The target is a ricin B lectin domain-containing protein from Phenylobacterium: MTDRRVHIVAYETSGQATEMVVGATDYTRDDGQMPVLRPKNHRAGTIFVMEDAHDDGAFYFRHEASGKYLAHWGSMQLALTRRGPDARENIVLQHKMDGLDPSPWVAINNYNHDRVIDIDHGVMEDGRRLLSFPWNGGTNQWWRLEDA

The starting design is a 75-residue minibinder: NELIRYYIKGAIILRDAGEFEENKYDFVEHMKAVLGLSYDEAIEYVKEAIEVVEDEKDKEDLKKLLEAVEELKNA

The site on the target is mostly loops, with a few strand residues. It offers nonpolar surface at Met76, Phe133 and Pro134, charges at Arg115, Asp118, Asp120 and Arg129, and polar groups at Ser75, His121 and Asn136. The binder meets it with its first two helices and the loop between them. Every structure and outcome here is a computed prediction, untested by experiment. Each new design is compared with the working design, the best so far.

## Design 1: L14M/E22W/E29N

Problem: Binder Leu14 rests against target Met76 and Pro134, Glu22 hydrogen-bonds to target Ser75, and Glu29 grazes target His121. What does L14M/E22W/E29N do?

Solution: It ranks far worse, and the binder can no longer be placed reliably. Trading a small polar contact for a bulky indole may hurt, but any of the three mutations could be responsible.

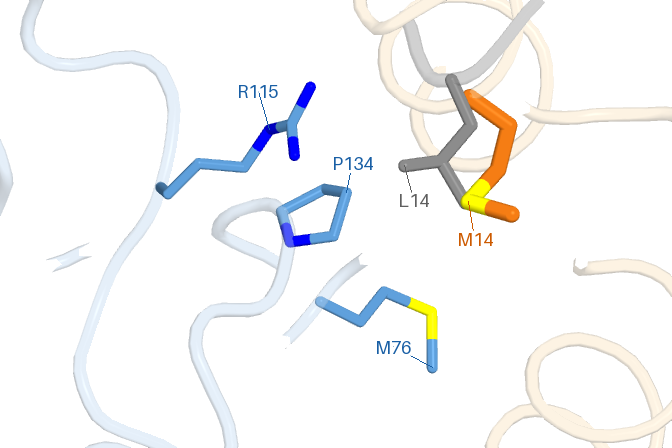
L14M, laid onto the earlier pose near target Met76, Arg115 and Pro134, with the old side chain gray, the new one orange and target residues blue. Each close-up shows one of several predicted models, with close polar atoms joined by dashes; the text counts only contacts that most of the models share.

## Design 2: N23K/F27Y/H30K

Problem: Binder Asn23 touches target Ser75 and Met76, and Phe27 leans on target Phe133. His30 hydrogen-bonds to target Asp118 and touches Asp120 and Phe133. How does N23K/F27Y/H30K fare?

Solution: Predicted affinity is far lower, with no dependable binding geometry. Two new charges and a hydroxyl may be costly to bury beside partly nonpolar surface, though their effects cannot be separated here.

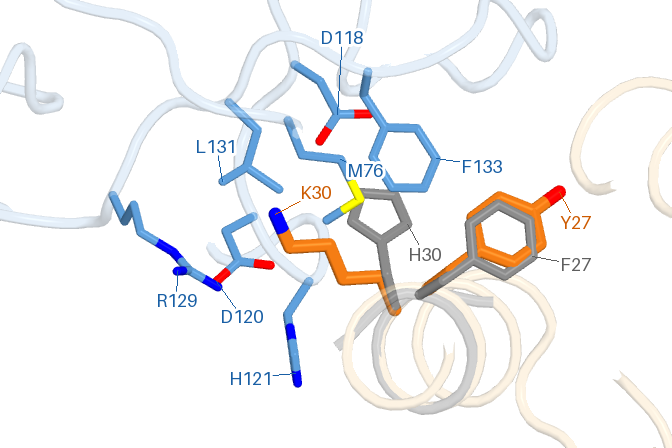
H30K and F27Y, laid onto the earlier pose near target Asp118, Asp120 and Phe133.

## Design 3: H30R

Problem: Binder His30 sits by the target's acidic Asp118 and Asp120 and its aromatic Phe133. What happens with H30R?

Solution: The mutation is predicted to be strongly deleterious, leaving the pose uncertain. Arginine complements the charges on paper, but its long side chain probably fits poorly where a compact ring sat.

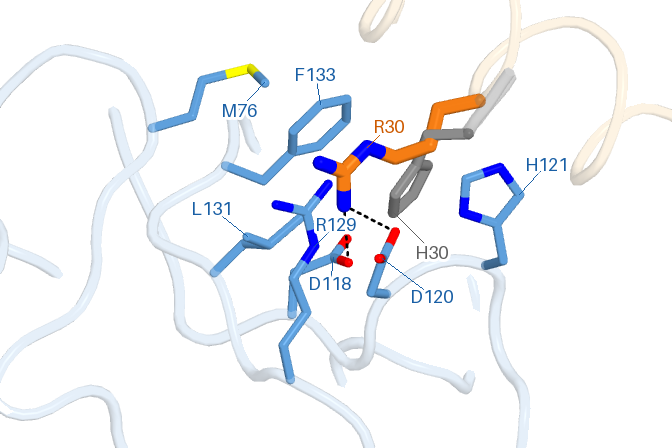
H30R, with target Asp118, Asp120, His121 and Phe133.

## Design 4: Y7T/I13D/N23S

Problem: Binder Tyr7 lies against target Phe133 and Asn136, hydrogen-bonding to the latter. Ile13 brushes target Asp114, Arg115 and Pro134, while Asn23 meets target Ser75 and Met76. Where does Y7T/I13D/N23S rank?

Solution: Far worse, and no clear complex emerges. Losing the tyrosine ring and putting a carboxylate near target Asp114 are both plausible causes.

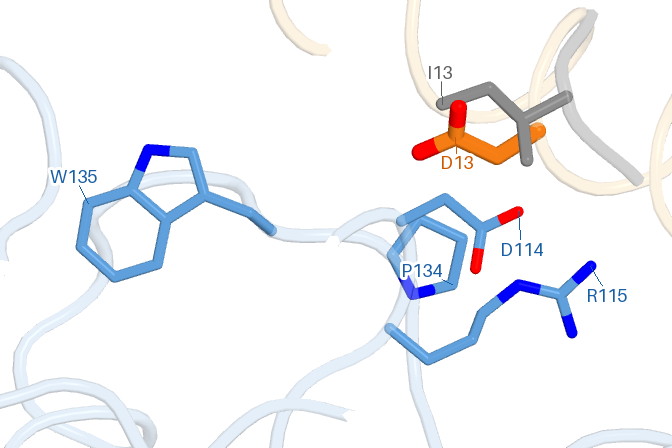
I13D, laid onto the earlier pose beside target Asp114, Arg115, Pro134 and Trp135.

## Design 5: E19L

Problem: In the binder's loop, Glu19 forms a salt bridge with target Arg115 and sits against target Ser75, hydrogen-bonding to its backbone. What is the effect of E19L?

Solution: Predicted affinity falls steeply, and the binder has no settled position. Leucine's side chain can make neither polar interaction, which suggests that the carboxylate anchors this loop.

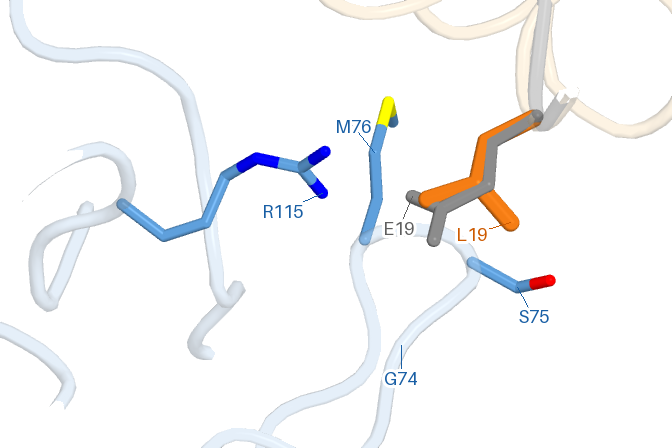
E19L, laid onto the earlier pose near target Ser75 and Arg115.

## Design 6: L14W/E19T/F27L

Problem: Binder Leu14 covers target Met76 and Pro134, Glu19 links target Ser75 and Arg115, and Phe27 contacts target Phe133. How does L14W/E19T/F27L compare?

Solution: This design ranks far worse and lacks a trustworthy pose. Threonine cannot form the salt bridge, echoing E19L, but resizing two nonpolar side chains could matter as well.

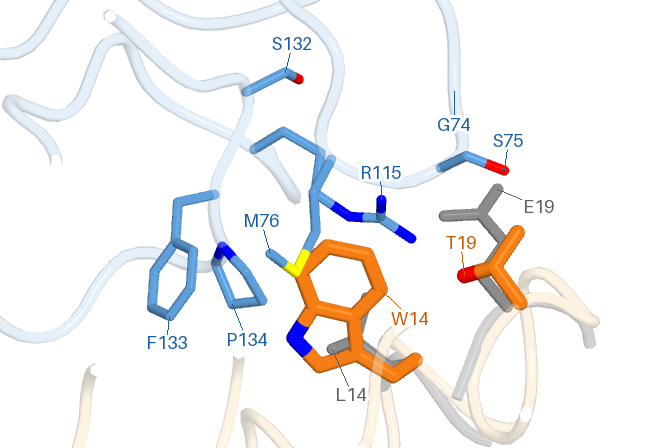
E19T and L14W, laid onto the earlier pose near target Ser75, Met76, Arg115 and Pro134.

## Design 7: D61T

Problem: Binder Asp61, in helix 4, makes no lasting contact with the target. What does D61T do?

Solution: It is predicted to be beneficial and joins the working design. Thr61 also stays clear of the target. Elsewhere, binder Ile13 settles against target Asp114, and binder His30 loses touch with target Asp120. These shifts do not readily explain the gain, which may come indirectly through the binder's fold.

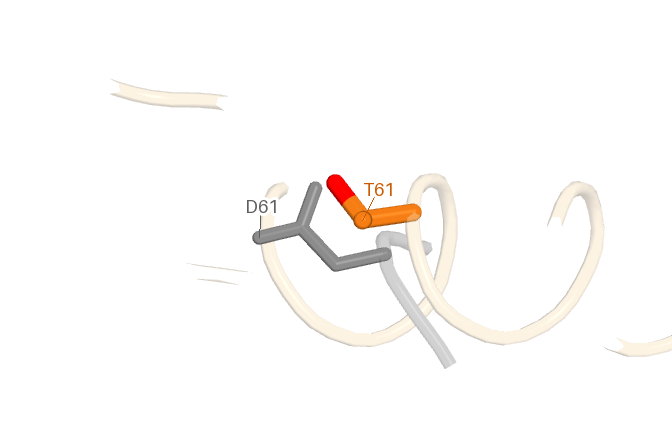
D61T, with no target residue close enough to draw.

## Design 8: L14F/E22P/E29D

Problem: Binder Leu14 sits on target Met76 and Pro134, Glu22 bonds to target Ser75, and Glu29 skims target His121. What follows from L14F/E22P/E29D?

Solution: Predicted affinity is much lower, and the binding mode is unresolved. Proline removes a hydrogen-bonding side chain and restricts the loop, while phenylalanine may crowd the leucine's spot. Neither is tested alone.

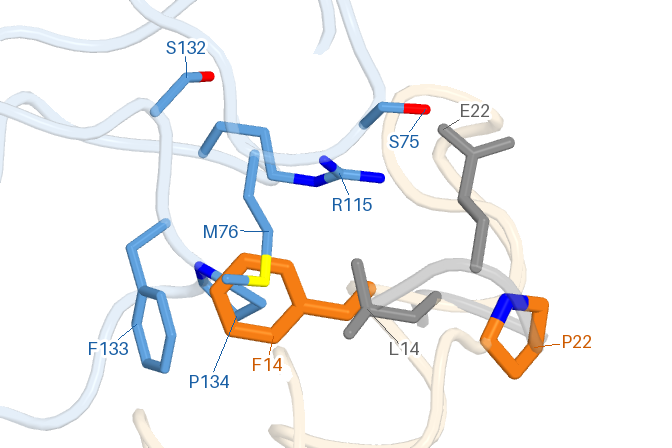
L14F and E22P, laid onto the earlier pose near target Ser75, Met76 and Pro134.

## Design 9: Y45F

Problem: Binder Tyr45, in helix 3, has no persistent partner on the target. What comes of removing its hydroxyl with Y45F?

Solution: The design ranks worse and is set aside. Phe45 does not engage the target either, so the contacts offer no explanation.

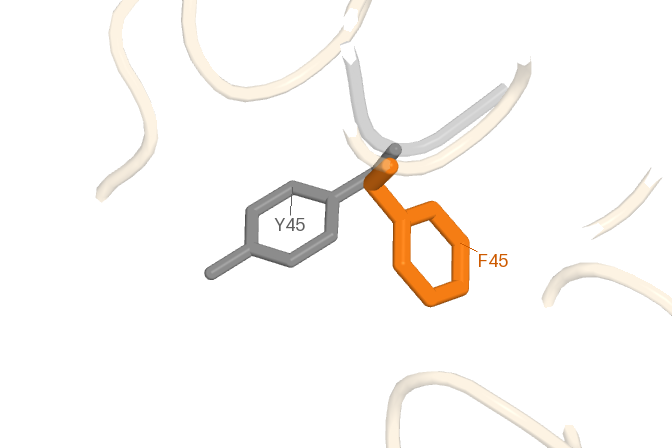
Y45F, with no target residue near enough to show.

## Design 10: E29H

Problem: Binder Glu29, in helix 2, only just reaches target His121. How does E29H fare?

Solution: It is predicted to be strongly deleterious, and the binder's placement becomes unreliable. So faint a contact does not account for this. Glutamate may help through overall charge or helix stability, but that is conjecture.

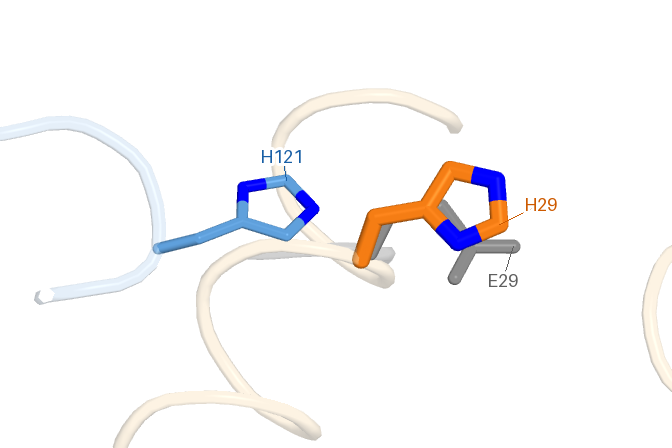
E29H, beside target His121.

## Design 11: E19Q/F27W/V34W

Problem: Binder Glu19 lies along target Gly74 and Ser75 and pairs with Arg115. Phe27 meets target Phe133, and Val34 meets target His121. What does E19Q/F27W/V34W bring?

Solution: A far worse ranking, with no convincing pose. Glutamine keeps glutamate's shape without its charge, which fits a need for the salt bridge, although two tryptophans could also overfill the interface.

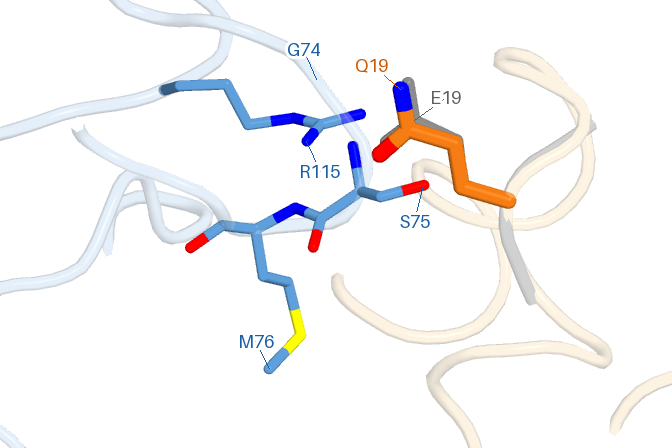
E19Q, laid onto the earlier pose near target Gly74, Ser75 and Arg115.

## Design 12: H30K

Problem: In the working design, binder His30 hydrogen-bonds to target Asp118 and rests on target Phe133. What does H30K do alone?

Solution: Predicted affinity is lower, though the binder still docks. Lys30 forms salt bridges with target Asp118 and Asp120, hydrogen-bonds to the Ile119 backbone, and touches Leu131 and Phe133. The new contacts may not repay the cost of shedding water from a charge, fixing a flexible chain and giving up the ring.

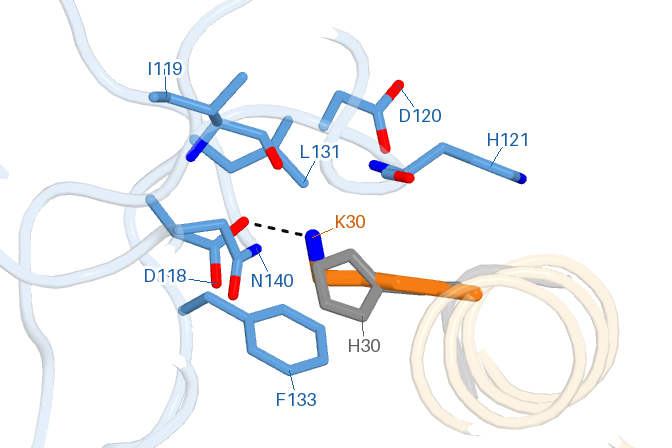
H30K, with target Asp118, Ile119, Asp120, Leu131 and Phe133.

## Design 13: N1M/L3Q/Y45F

Problem: Binder Leu3 touches target Gly137, while Asn1 and Tyr45 have no regular contact with the target. Where does N1M/L3Q/Y45F rank?

Solution: Far better, and all three mutations enter the working design alongside D61T. Gln3 hydrogen-bonds to the backbone of target Asn136, while Met1 and Phe45 stay off the interface. Binder Tyr6 gains a hydrogen bond to the backbone of target Asp98 and a contact with Gly137.

An amide suits exposed loop backbone, making L3Q a plausible contributor, but it is not separated from N1M. Y45F ranks worse alone, so it may be a passenger or depend on the others.

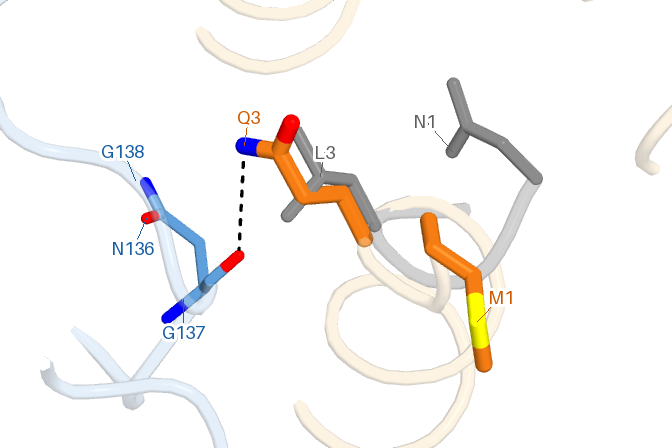
L3Q and N1M, with target Asn136, Gly137 and Gly138.

## Design 14: H30Q

Problem: Binder His30 still bonds to target Asp118 and leans on target Phe133. What happens when H30Q swaps its ring for an amide?

Solution: Predicted affinity drops sharply. Gln30 keeps both the Asp118 hydrogen bond and the Phe133 contact, while binder Tyr6 slips off target Gly137. Taken with the arginine and lysine results, this suggests that histidine's flat, compact ring matters beyond its hydrogen bond.

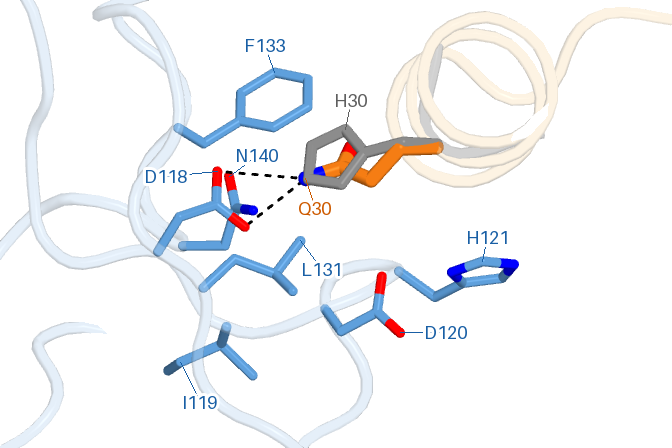
H30Q, with target Asp118, Asp120 and Phe133.

## Design 15: Y7V

Problem: Binder Tyr7 spans target Phe133 and Asn136 and hydrogen-bonds to Asn136. What is the effect of Y7V?

Solution: The mutation is predicted to be highly deleterious. Val7 holds no contact with the target, and binder Tyr6 loses its bonds to target Asp98 and its contact with Gly137. Binder Glu19 picks up target Gly74, and binder His30 gains target Asp120 and a bond to the His121 backbone, without making up the loss. Tyrosine's reach probably holds this end of helix 1 in place.

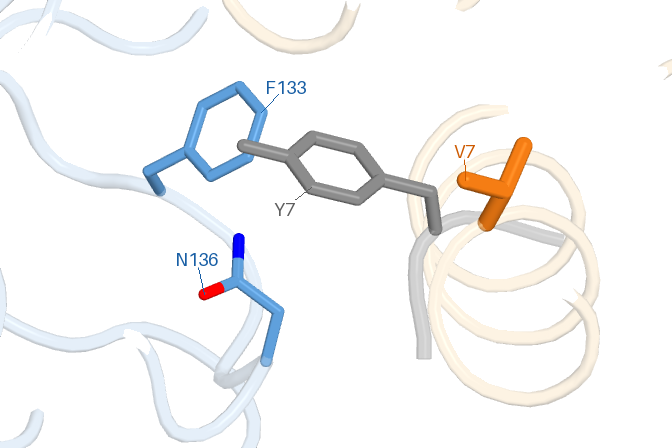
Y7V, with target Phe133 and Asn136.

## Design 16: V34S

Problem: Binder Val34, in helix 2, sits against target His121. How does V34S compare?

Solution: It ranks far worse. Ser34 leaves His121 and only brushes target Asn140, while binder Tyr6 loses its bond to the target's Asp98 backbone and its Gly137 contact. Serine is probably too small and polar to cover the histidine ring.

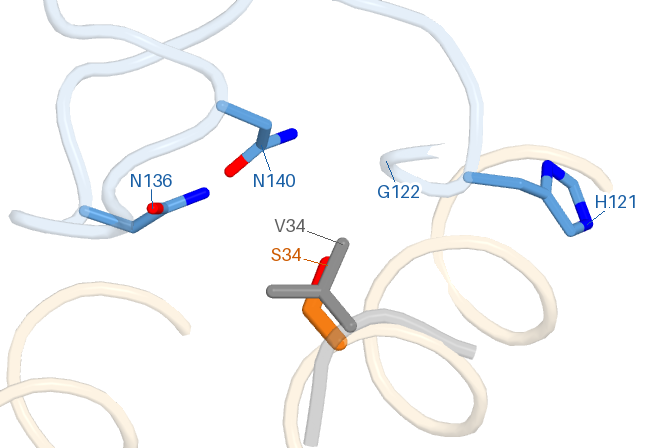
V34S, with target His121, Gly122, Asn136 and Asn140.

## What this target wants

The best design overall is Design 13, which carries N1M/L3Q/Y45F/D61T and ranks far better than the start, with a confidently predicted interface: MEQIRYYIKGAIILRDAGEFEENKYDFVEHMKAVLGLSYDEAIEFVKEAIEVVEDEKDKETLKKLLEAVEELKNA

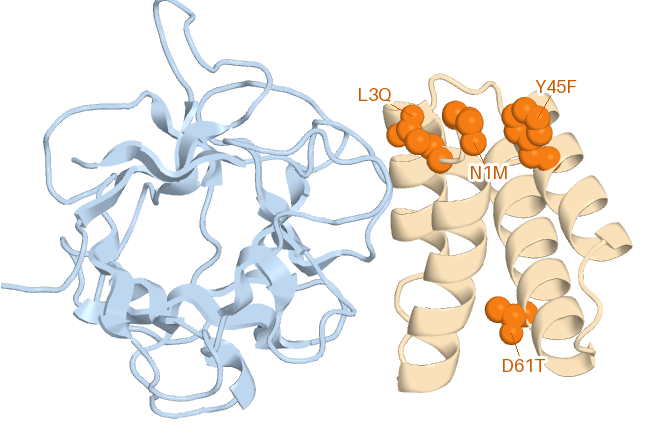
The final complex, with the target pale blue, the binder pale orange and side chains that differ from the start as orange spheres.

The predictions favor rings around target Phe133: tyrosine at binder position 7, which also bonds to target Asn136, and histidine at 30, which also bonds to target Asp118. They favor glutamate at 19, facing target Arg115 and Ser75, and a nonpolar valine at 34 against target His121. Single mutations support each of these, as well as keeping Glu29 and adding Thr61, two preferences the contacts do not explain.

Other choices rest on combined mutations or modelled contacts alone. Binder Gln3 and Tyr6 offer hydrogen bonds to the target's backbone at Asn136 and Asp98, respectively. Binder Ile13, Leu14, Phe27 and Ala33 provide nonpolar cover across target Pro134, Met76, Phe133 and His121, while binder Glu22 and Asn23 bond to target Ser75.

The predictions argue against shrinking binder Tyr7 or Val34, removing the charge at 19, or replacing His30 with a longer, flexible side chain, even one that complements the target's aspartates.